Engineer: The target is a bacterial thioredoxin-dependent peroxiredoxin, with this sequence: MPAKGGSASGGKPKIGQKAPAINLPDQDGKNHKLSDYKGKNVLIYFYPKDDTPGCTKQACDIRDNLPKFKKLNAVVFGISKDSVDKHKKFADKYKLPFTLLSDEDLKVLKSYGVWVKKNMMGREYMGIVRTSFLINKDSKIVKIYNNVKPPLHADQVLSDLNIVL

The starting design is a 90-residue minibinder: DDDYLFRGPKFRELRRELRRLERNRNVTLKEVEKLILLIVKHVDDLDDEQIKVLFRRLKRIVKAVRDRRARREARKYAKELKEVFDDDVD

Here is the predicted structure of the unmutated complex.
Amino acid sequence: MPAKGGSASGGKPKIGQKAPAINLPDQDGKNHKLSDYKGKNVLIYFYPKDDTPGCTKQACDIRDNLPKFKKLNAVVFGISKDSVDKHKKFADKYKLPFTLLSDEDLKVLKSYGVWVKKNMMGREYMGIVRTSFLINKDSKIVKIYNNVKPPLHADQVLSDLNIVL
Amino acid sequence: DDDYLFRGPKFRELRRELRRLERNRNVTLKEVEKLILLIVKHVDDLDDEQIKVLFRRLKRIVKAVRDRRARREARKYAKELKEVFDDDVD
């Protein structure tokens, strides 16, 4: 038996841990539960905001490599705090064929430890660290990509998926 | 010019402040700070193209900070603003 469940709100998830639950709407208002994707590898990538240069480059990189993810039995979710409507506009603008999940309540961002305190000009603010989680077919975290730089991220993940498979 | 991306009442204050500071031959650190805070107010309203142009304009304004120590700090603050957008625009 777990000693107590009260420690679930703690820090960032660890490799080997069951991935925190996800139940979020996509850009078309359709809900996705992470538990429905058992049997598939899942790339979850957290990004700060739709339609910024960095986030656009990352999304387009994923788009352009999506067939390779599919061949490796991998589903990709991009997650930010943007609304369903903003995700729809972003996906339409850049022809993004994969799922963008809206976490307006910040619950998933917090449970994955990517909603963190940052500082700008001596002023504290909360923001998202660009972080990705590779989740295996048993819903376990097998790789964490901290402080992701948008170029080449898809290639890095695909390389890691080929090693695991 | 680049002002067309910021037309409309939503961006009136931002557009006005950008123009004012671009005409100024000696921008202060406090003026850069105020501009950055104004940009942050618009973080949810700006798209990819607007952000690219905004950082290009901000870079020029920061170059107009004549005091060497203040200019160094203004560059640091502009870098920190990039982190708010998580932006790799050079």

Where does it sit?

Analyst: The binder's second and fourth helices gather around the target's Met120 and Met121. Its third helix meets the target's Asp51, Thr52 and Pro53, while its loops reach Lys49 and Arg130. All structures and outcomes here are computed, and none is confirmed by experiment. Each mutant is compared with the template, the best design up to that point.

Engineer: Verdict on aspartate 48 to alanine with valine 84 to phenylalanine?

Analyst: Asp48, in the third helix, touches the target's Asp51, Thr52 and Pro53 and hydrogen-bonds to Thr56. Val84, in the fourth, meets the target's Met120 and Tyr125. The prediction is beneficial, and this becomes the template. Ala48 gives up the Thr56 bond but keeps the backbone bonds to Asp51, without placing a negative charge beside it. Phe84 offers the same neighbours more hydrophobic surface. Either could explain the gain. The binder's Glu33 also forms a salt bridge with the target's Arg123.

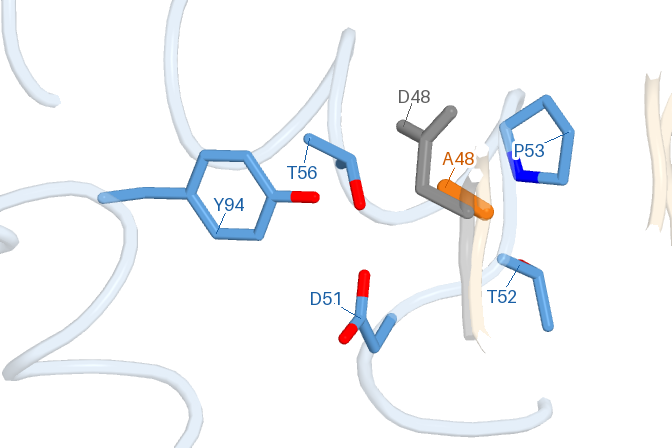
Aspartate 48 to alanine near the target's Asp51, Thr52, Pro53 and Thr56, with the old side chain gray, the new one orange and target residues blue. These views use one predicted model apiece and draw its polar contacts as dashes; the text goes by what most predictions agree on, which may be fewer bonds.

Engineer: Would valine 43 to methionine with aspartate 88 to tyrosine make it bind any differently?

Analyst: Both are in loops: Val43 rests against the target's Lys49, and Asp88 has no lasting contact. Yes, more weakly in the prediction. Met43 still meets Lys49, and Tyr88 only grazes the target's Gly54 and Pro150. These contacts don't explain the decline.

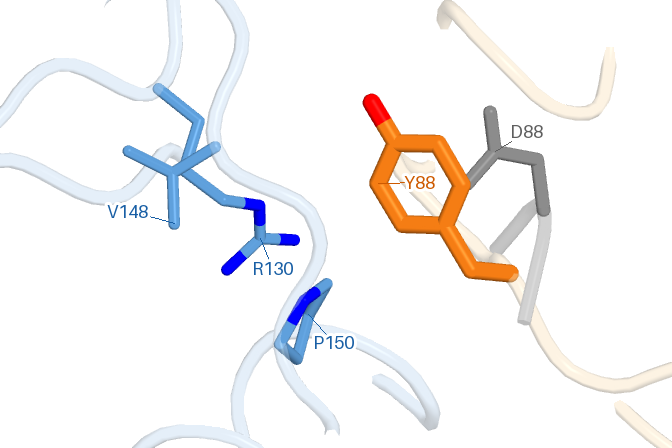
Aspartate 88 to tyrosine, with the target's Arg130, Val148 and Pro150.

Engineer: What's the binding outcome of arginine 7 to alanine with asparagine 24 to lysine?

Analyst: Neither loop residue has a steady partner on the target. No meaningful shift is predicted, so the template stays. The replacements make no steady contact either, which probably explains it.

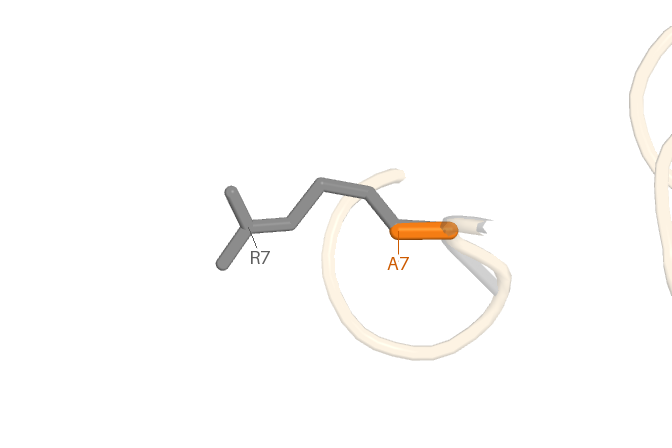
Arginine 7 to alanine, with no target residue near enough to draw.

Engineer: How do glutamate 33 to arginine and glutamate 80 to arginine affect recognition?

Analyst: Glu33, in the second helix, touches the target's Met121 and pairs with Arg123. Glu80, in the fourth, lies against Met120 and hydrogen-bonds to the Met121 backbone. Predicted recognition suffers badly. Arg33 makes its own bond to that backbone, but the salt bridge and position 80's hydrogen bond are gone. Added positive charge near Arg123 is probably unwelcome.

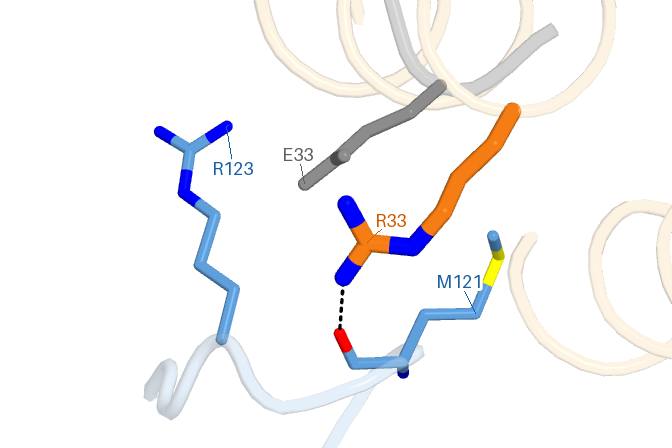
Glutamate 33 to arginine beside the target's Met121 and Arg123.

Engineer: Would valine 43 to isoleucine with glutamate 83 to proline compromise the hold?

Analyst: Val43 leans on the target's Lys49, and Glu83, in the fourth helix, just brushes Tyr125. Yes, the modelled hold is far weaker. Ile43 makes a backbone hydrogen bond to Lys49, but the binder's Glu33 and Asp44 lose their salt bridges to Arg123 and Lys49. Proline lacks the amide hydrogen a helix needs, so Pro83 may distort the segment carrying Glu80 and Phe84.

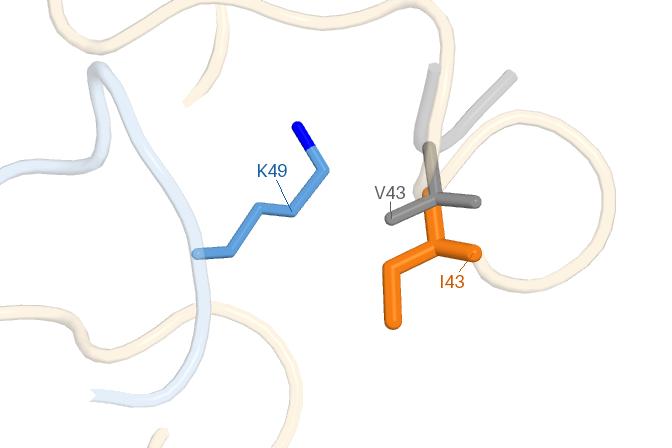
Valine 43 to isoleucine next to the target's Lys49.

Engineer: With aspartate 45 to glycine and valine 89 to aspartate, would the complex be more or less stable?

Analyst: These loop residues make no regular contact with the target. The complex is predicted to be less stable. The new residues make none either, yet the binder's Glu33 loses the target's Arg123, and Asp86 loses its backbone bond to Arg130. The effect is probably indirect, perhaps through glycine loosening its loop.

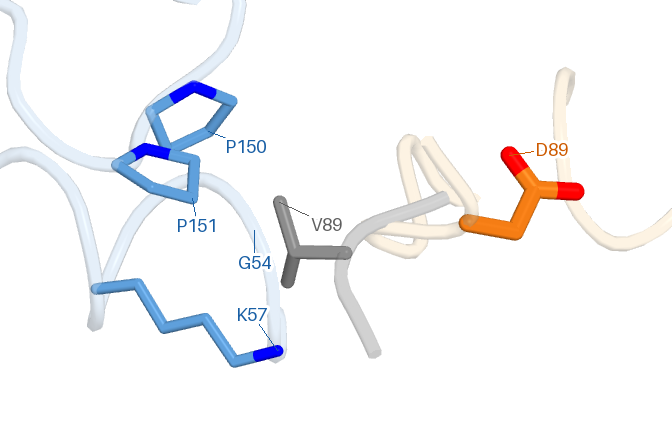
Valine 89 to aspartate, with the target's Gly54, Lys57, Pro150 and Pro151.

Engineer: Verdict on isoleucine 51 to aspartate with lysine 52 to threonine?

Analyst: In the third helix, Ile51 covers the target's Thr52 and Pro53, and Lys52 also meets Pro53. The prediction is strongly detrimental. The binder shifts, its new Asp51 pairs with the target's Lys49, and Asp44 loses that partner. The binder's new Thr52 makes no steady contact. A salt bridge seems a poor exchange for nonpolar cover over the proline.

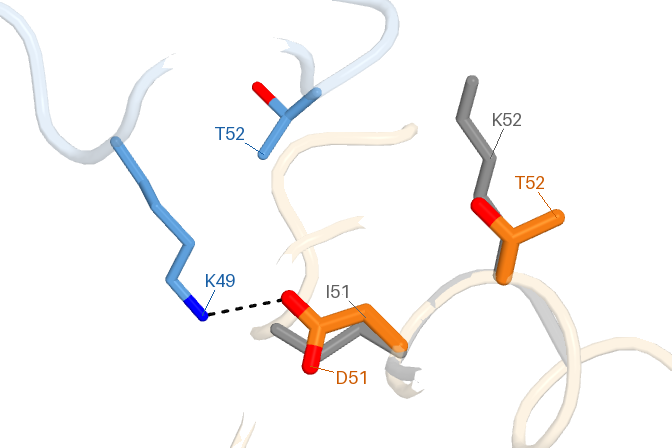
Isoleucine 51 to aspartate and lysine 52 to threonine near the target's Lys49 and Thr52, with the old binder laid onto the new pose.

Engineer: Would glutamate 80 to serine with phenylalanine 84 to methionine alter binding?

Analyst: Both touch the target's Met120, with Glu80 also bonding to the Met121 backbone and Phe84 meeting Tyr125. Yes, predicted binding is weaker. Both replacements keep that packing, but the hydrogen bond disappears. Serine is probably too short to make it, and flexible methionine may fit less snugly than a ring.

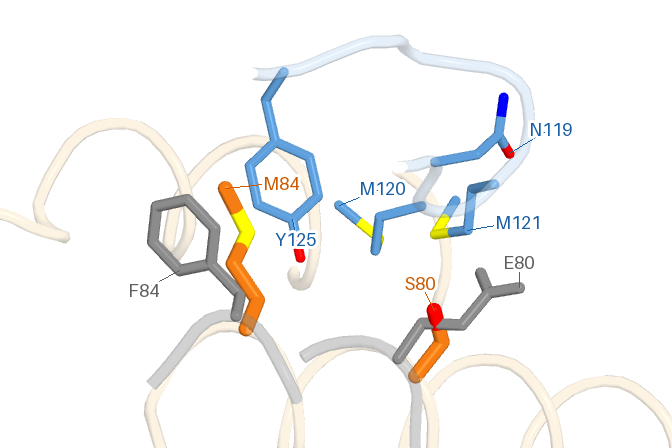
Glutamate 80 to serine and phenylalanine 84 to methionine, with the target's Met120, Met121 and Tyr125.

Engineer: What comes of alanine 48 to valine with glutamate 80 to lysine?

Analyst: Ala48 makes backbone bonds to the target's Asp51 and touches Thr52 and Pro53, while Glu80 engages Met120 and Met121. A large reduction in binding is predicted. The binder finds no reliable placement, so no new contacts can be read. Branched valine may crowd that loop, and lysine cannot accept a hydrogen bond as glutamate can.

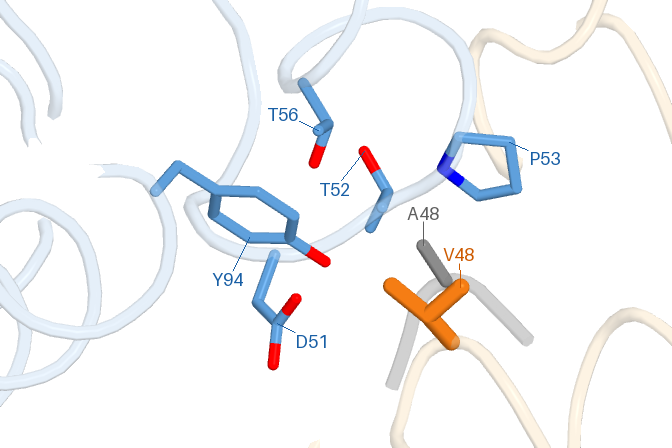
Alanine 48 to valine, with the target's Asp51, Thr52 and Pro53.

Engineer: Help me understand how leucine 46 to phenylalanine with glutamate 80 to isoleucine affects recognition.

Analyst: Leu46, in a loop, skims the target's Asp51, and Glu80 bonds to the Met121 backbone. Computed recognition suffers greatly. Phe46 still only skims Asp51, while Ile80 touches Met120 without the hydrogen bond. The binder's Leu37 also loses Met121. Hydrophobic contact alone may not be enough at position 80.

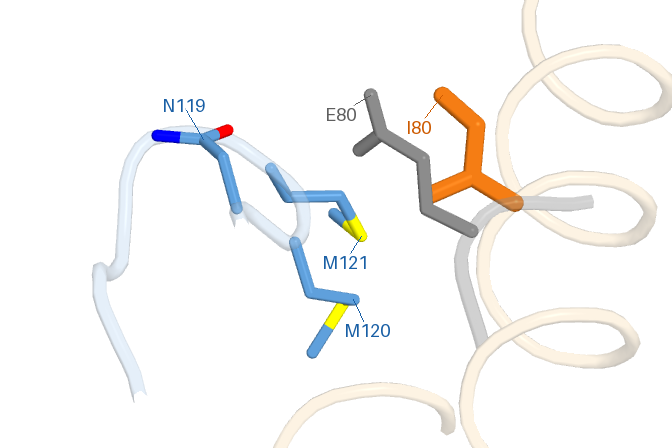
Glutamate 80 to isoleucine beside the target's Asn119, Met120 and Met121.

Engineer: Would alanine 48 to tryptophan with glutamate 80 to tyrosine compromise the hold?

Analyst: Ala48 sits close against the target's Asp51 to Pro53 stretch, and Glu80 against Met120 and Met121. Yes, the expected hold is much weaker. No trustworthy arrangement emerges. Bulky rings could obstruct both patches, though their effects can't be separated.

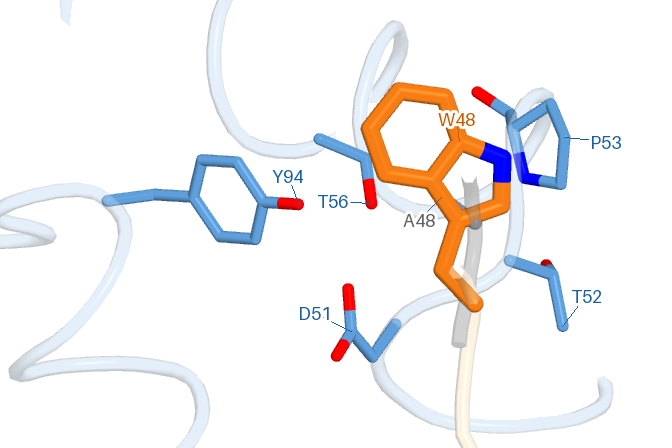
Alanine 48 to tryptophan, with the target's Asp51, Thr52, Pro53 and Tyr94.

Engineer: With alanine 48 to asparagine and isoleucine 51 to leucine, is the complex more or less stable?

Analyst: Both residues touch the target's Thr52 and Pro53, and Ala48 bonds through its backbone to Asp51. It is predicted to be more stable, and this mutant becomes the template. Asn48 keeps the backbone-to-backbone bond and adds a hydrogen bond to the target's Tyr94, while Leu51 preserves the nonpolar cover. A neutral amide plausibly offers polar bonding without repelling Asp51, though leucine may contribute too.

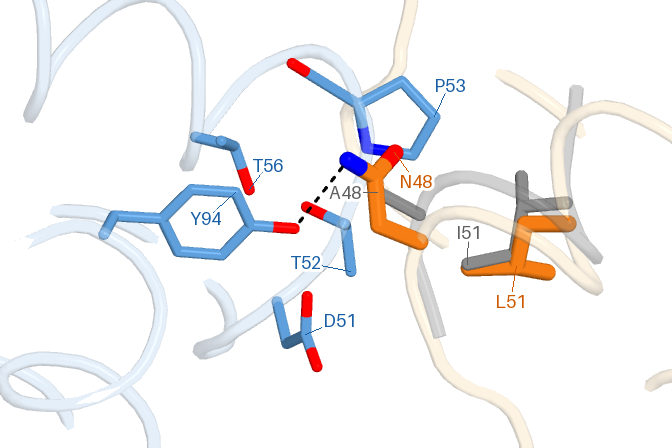
Alanine 48 to asparagine and isoleucine 51 to leucine, with the target's Asp51, Thr52, Pro53 and Tyr94.

Engineer: Verdict on phenylalanine 85 to asparagine with aspartate 86 to phenylalanine?

Analyst: Phe85, in the fourth helix, grazes the target's Thr52. Asp86, in the following loop, touches Pro48 and holds Arg130 by a salt bridge and a backbone hydrogen bond. Detrimental, in the prediction. Asn85 makes only glancing contacts, and Phe86 meets Lys49 instead. Losing Arg130 is a likely cost.

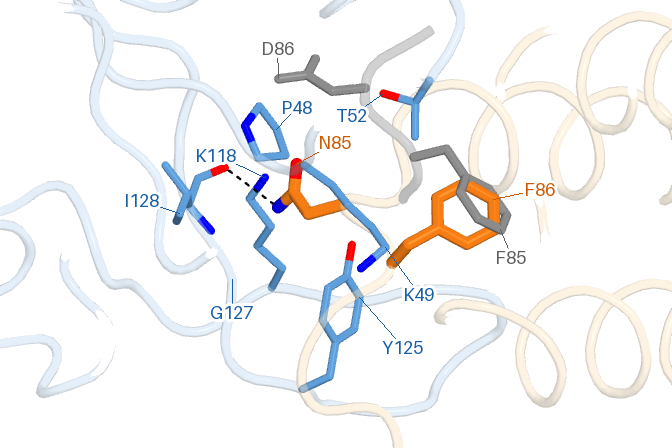
Phenylalanine 85 to asparagine and aspartate 86 to phenylalanine near the target's Pro48, Lys49 and Thr52, with the old binder laid onto the new pose.

Engineer: Would asparagine 48 to alanine with aspartate 87 to valine make it bind differently?

Analyst: Asn48 hydrogen-bonds to the target's Tyr94, while Asp87, in the end loop, touches Pro53 and bonds to the Gly54 backbone. Yes, more weakly as modelled. Both replacements still meet Pro53, but neither can make those side-chain bonds, which may explain the drop.

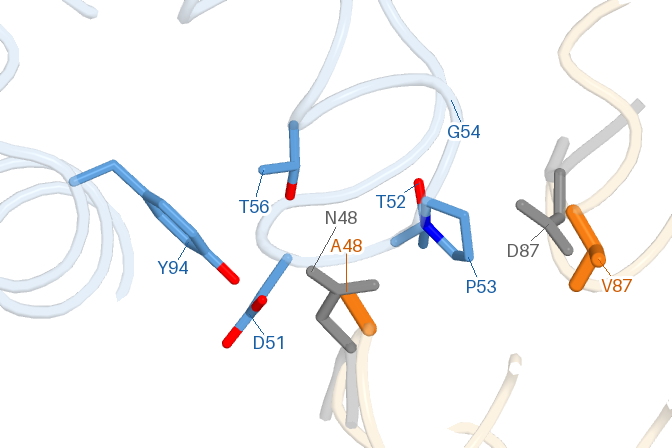
Asparagine 48 to alanine and aspartate 87 to valine, with the target's Pro53, Gly54 and Tyr94.

Engineer: What's the outcome of tyrosine 77 to leucine with glutamate 80 to isoleucine?

Analyst: Tyr77, in the fourth helix, lies against the target's Met121, whose backbone bonds to Glu80. Predicted binding falls sharply. The binder has no dependable position on the target. Removing both the ring and the carboxylate may leave Met121 poorly held.

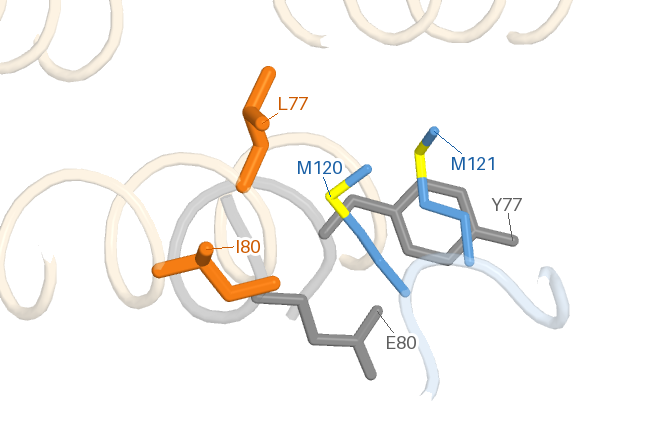
Tyrosine 77 to leucine and glutamate 80 to isoleucine near the target's Met120 and Met121, with the mutant laid onto the earlier design's pose.

Engineer: How does recognition respond to glutamate 49 to glycine with aspartate 86 to alanine?

Analyst: Glu49, in the third helix, pairs with the target's Lys93 but sits near the like-charged Asp51. Asp86 pairs with Arg130. Predicted recognition suffers. Gly49 makes no steady contact, and Ala86 keeps the backbone bond to Arg130 without the salt bridge. The binder's Asp88 takes over that pairing, apparently without making up the loss. Glycine may also weaken the helix.

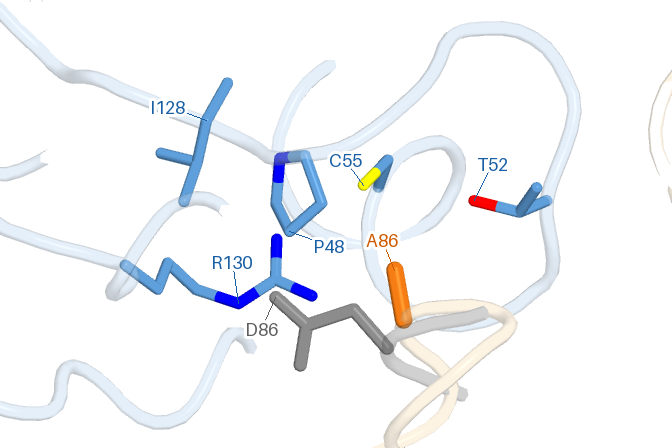
Aspartate 86 to alanine, with the target's Pro48, Thr52 and Arg130.

Engineer: Would phenylalanine 55 to leucine with tyrosine 77 to tryptophan compromise the hold?

Analyst: Phe55, in the third helix, just reaches the target's Pro53, and Tyr77 rests on Met121. Unlikely; the predicted hold stays about the same, and the template is kept. Leu55 gives up a marginal contact, and Trp77 still meets Met121. Either aromatic ring seems to suit that methionine.

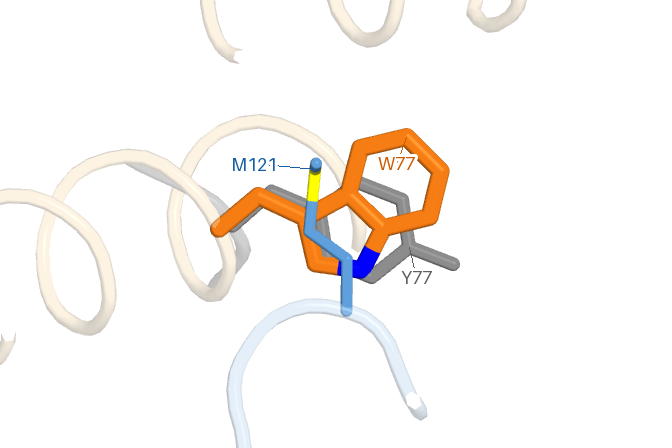
Tyrosine 77 to tryptophan beside the target's Met121.

Engineer: With glutamate 49 to arginine and glutamate 83 to methionine, would the complex be more or less stable?

Analyst: Glu49 lies near the target's Lys93 and Asp51, and Glu83 brushes Tyr125. About equally stable in the prediction, so the template stands. Met83 also only brushes Tyr125. Arg49 loses both the attraction to Lys93 and the repulsion from Asp51, which may cancel.

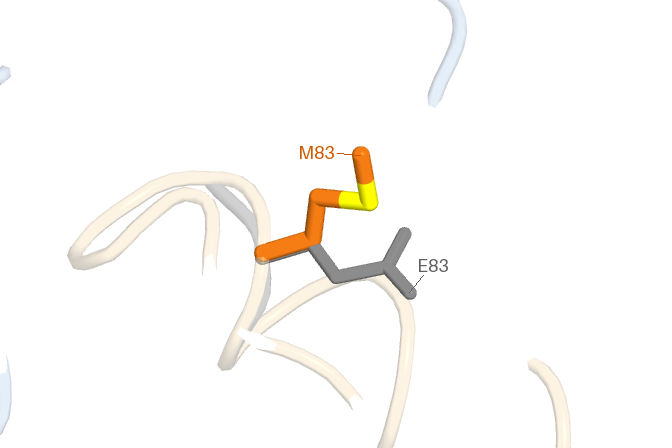
Glutamate 83 to methionine, with no target residue close enough to draw.

Engineer: Which design comes out best?

Analyst: The one carrying aspartate 48 to asparagine, isoleucine 51 to leucine and valine 84 to phenylalanine. It has a confidently modelled interface and is predicted to bind far better than the start: DDDYLFRGPKFRELRRELRRLERNRNVTLKEVEKLILLIVKHVDDLDNEQLKVLFRRLKRIVKAVRDRRARREARKYAKELKEFFDDDVD

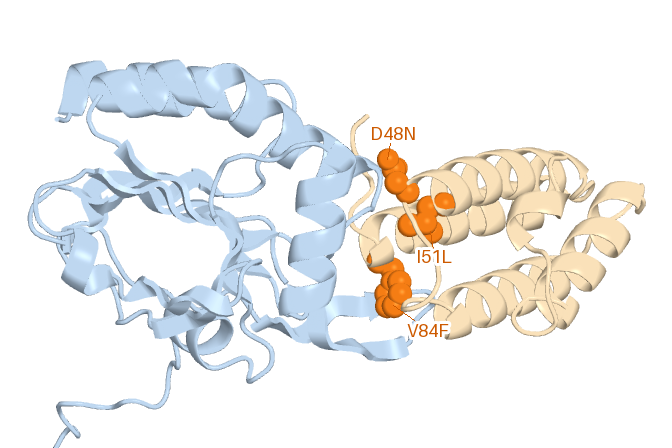
The final complex, with the target pale blue, the binder pale orange and side chains that differ from the start as orange spheres.

Engineer: So what does this target want from a binder?

Analyst: Changes always come in pairs here, so single-residue lessons are inferences. The predictions favor hydrophobic cover for the target's Met120 and Met121, from the binder's Ile36, Leu37, Val40, Leu81, Phe84 and an aromatic ring at 77. They also favor Glu80, bonded to the Met121 backbone, since every mutant replacing it fares worse.

Along the target's Asp51 to Pro53, they favor a compact, neutral residue at binder position 48, ideally asparagine reaching Tyr94, and an aliphatic one at 51. The binder's Glu33, Asp44 and Asp86 supply negative charge for the target's Arg123, Lys49 and Arg130, while Asp87 bonds to Gly54.

They disfavor branching or bulk at 48, charge at 51, positive charge at 33 or 80, loss of the acid at 86, and proline within the fourth helix.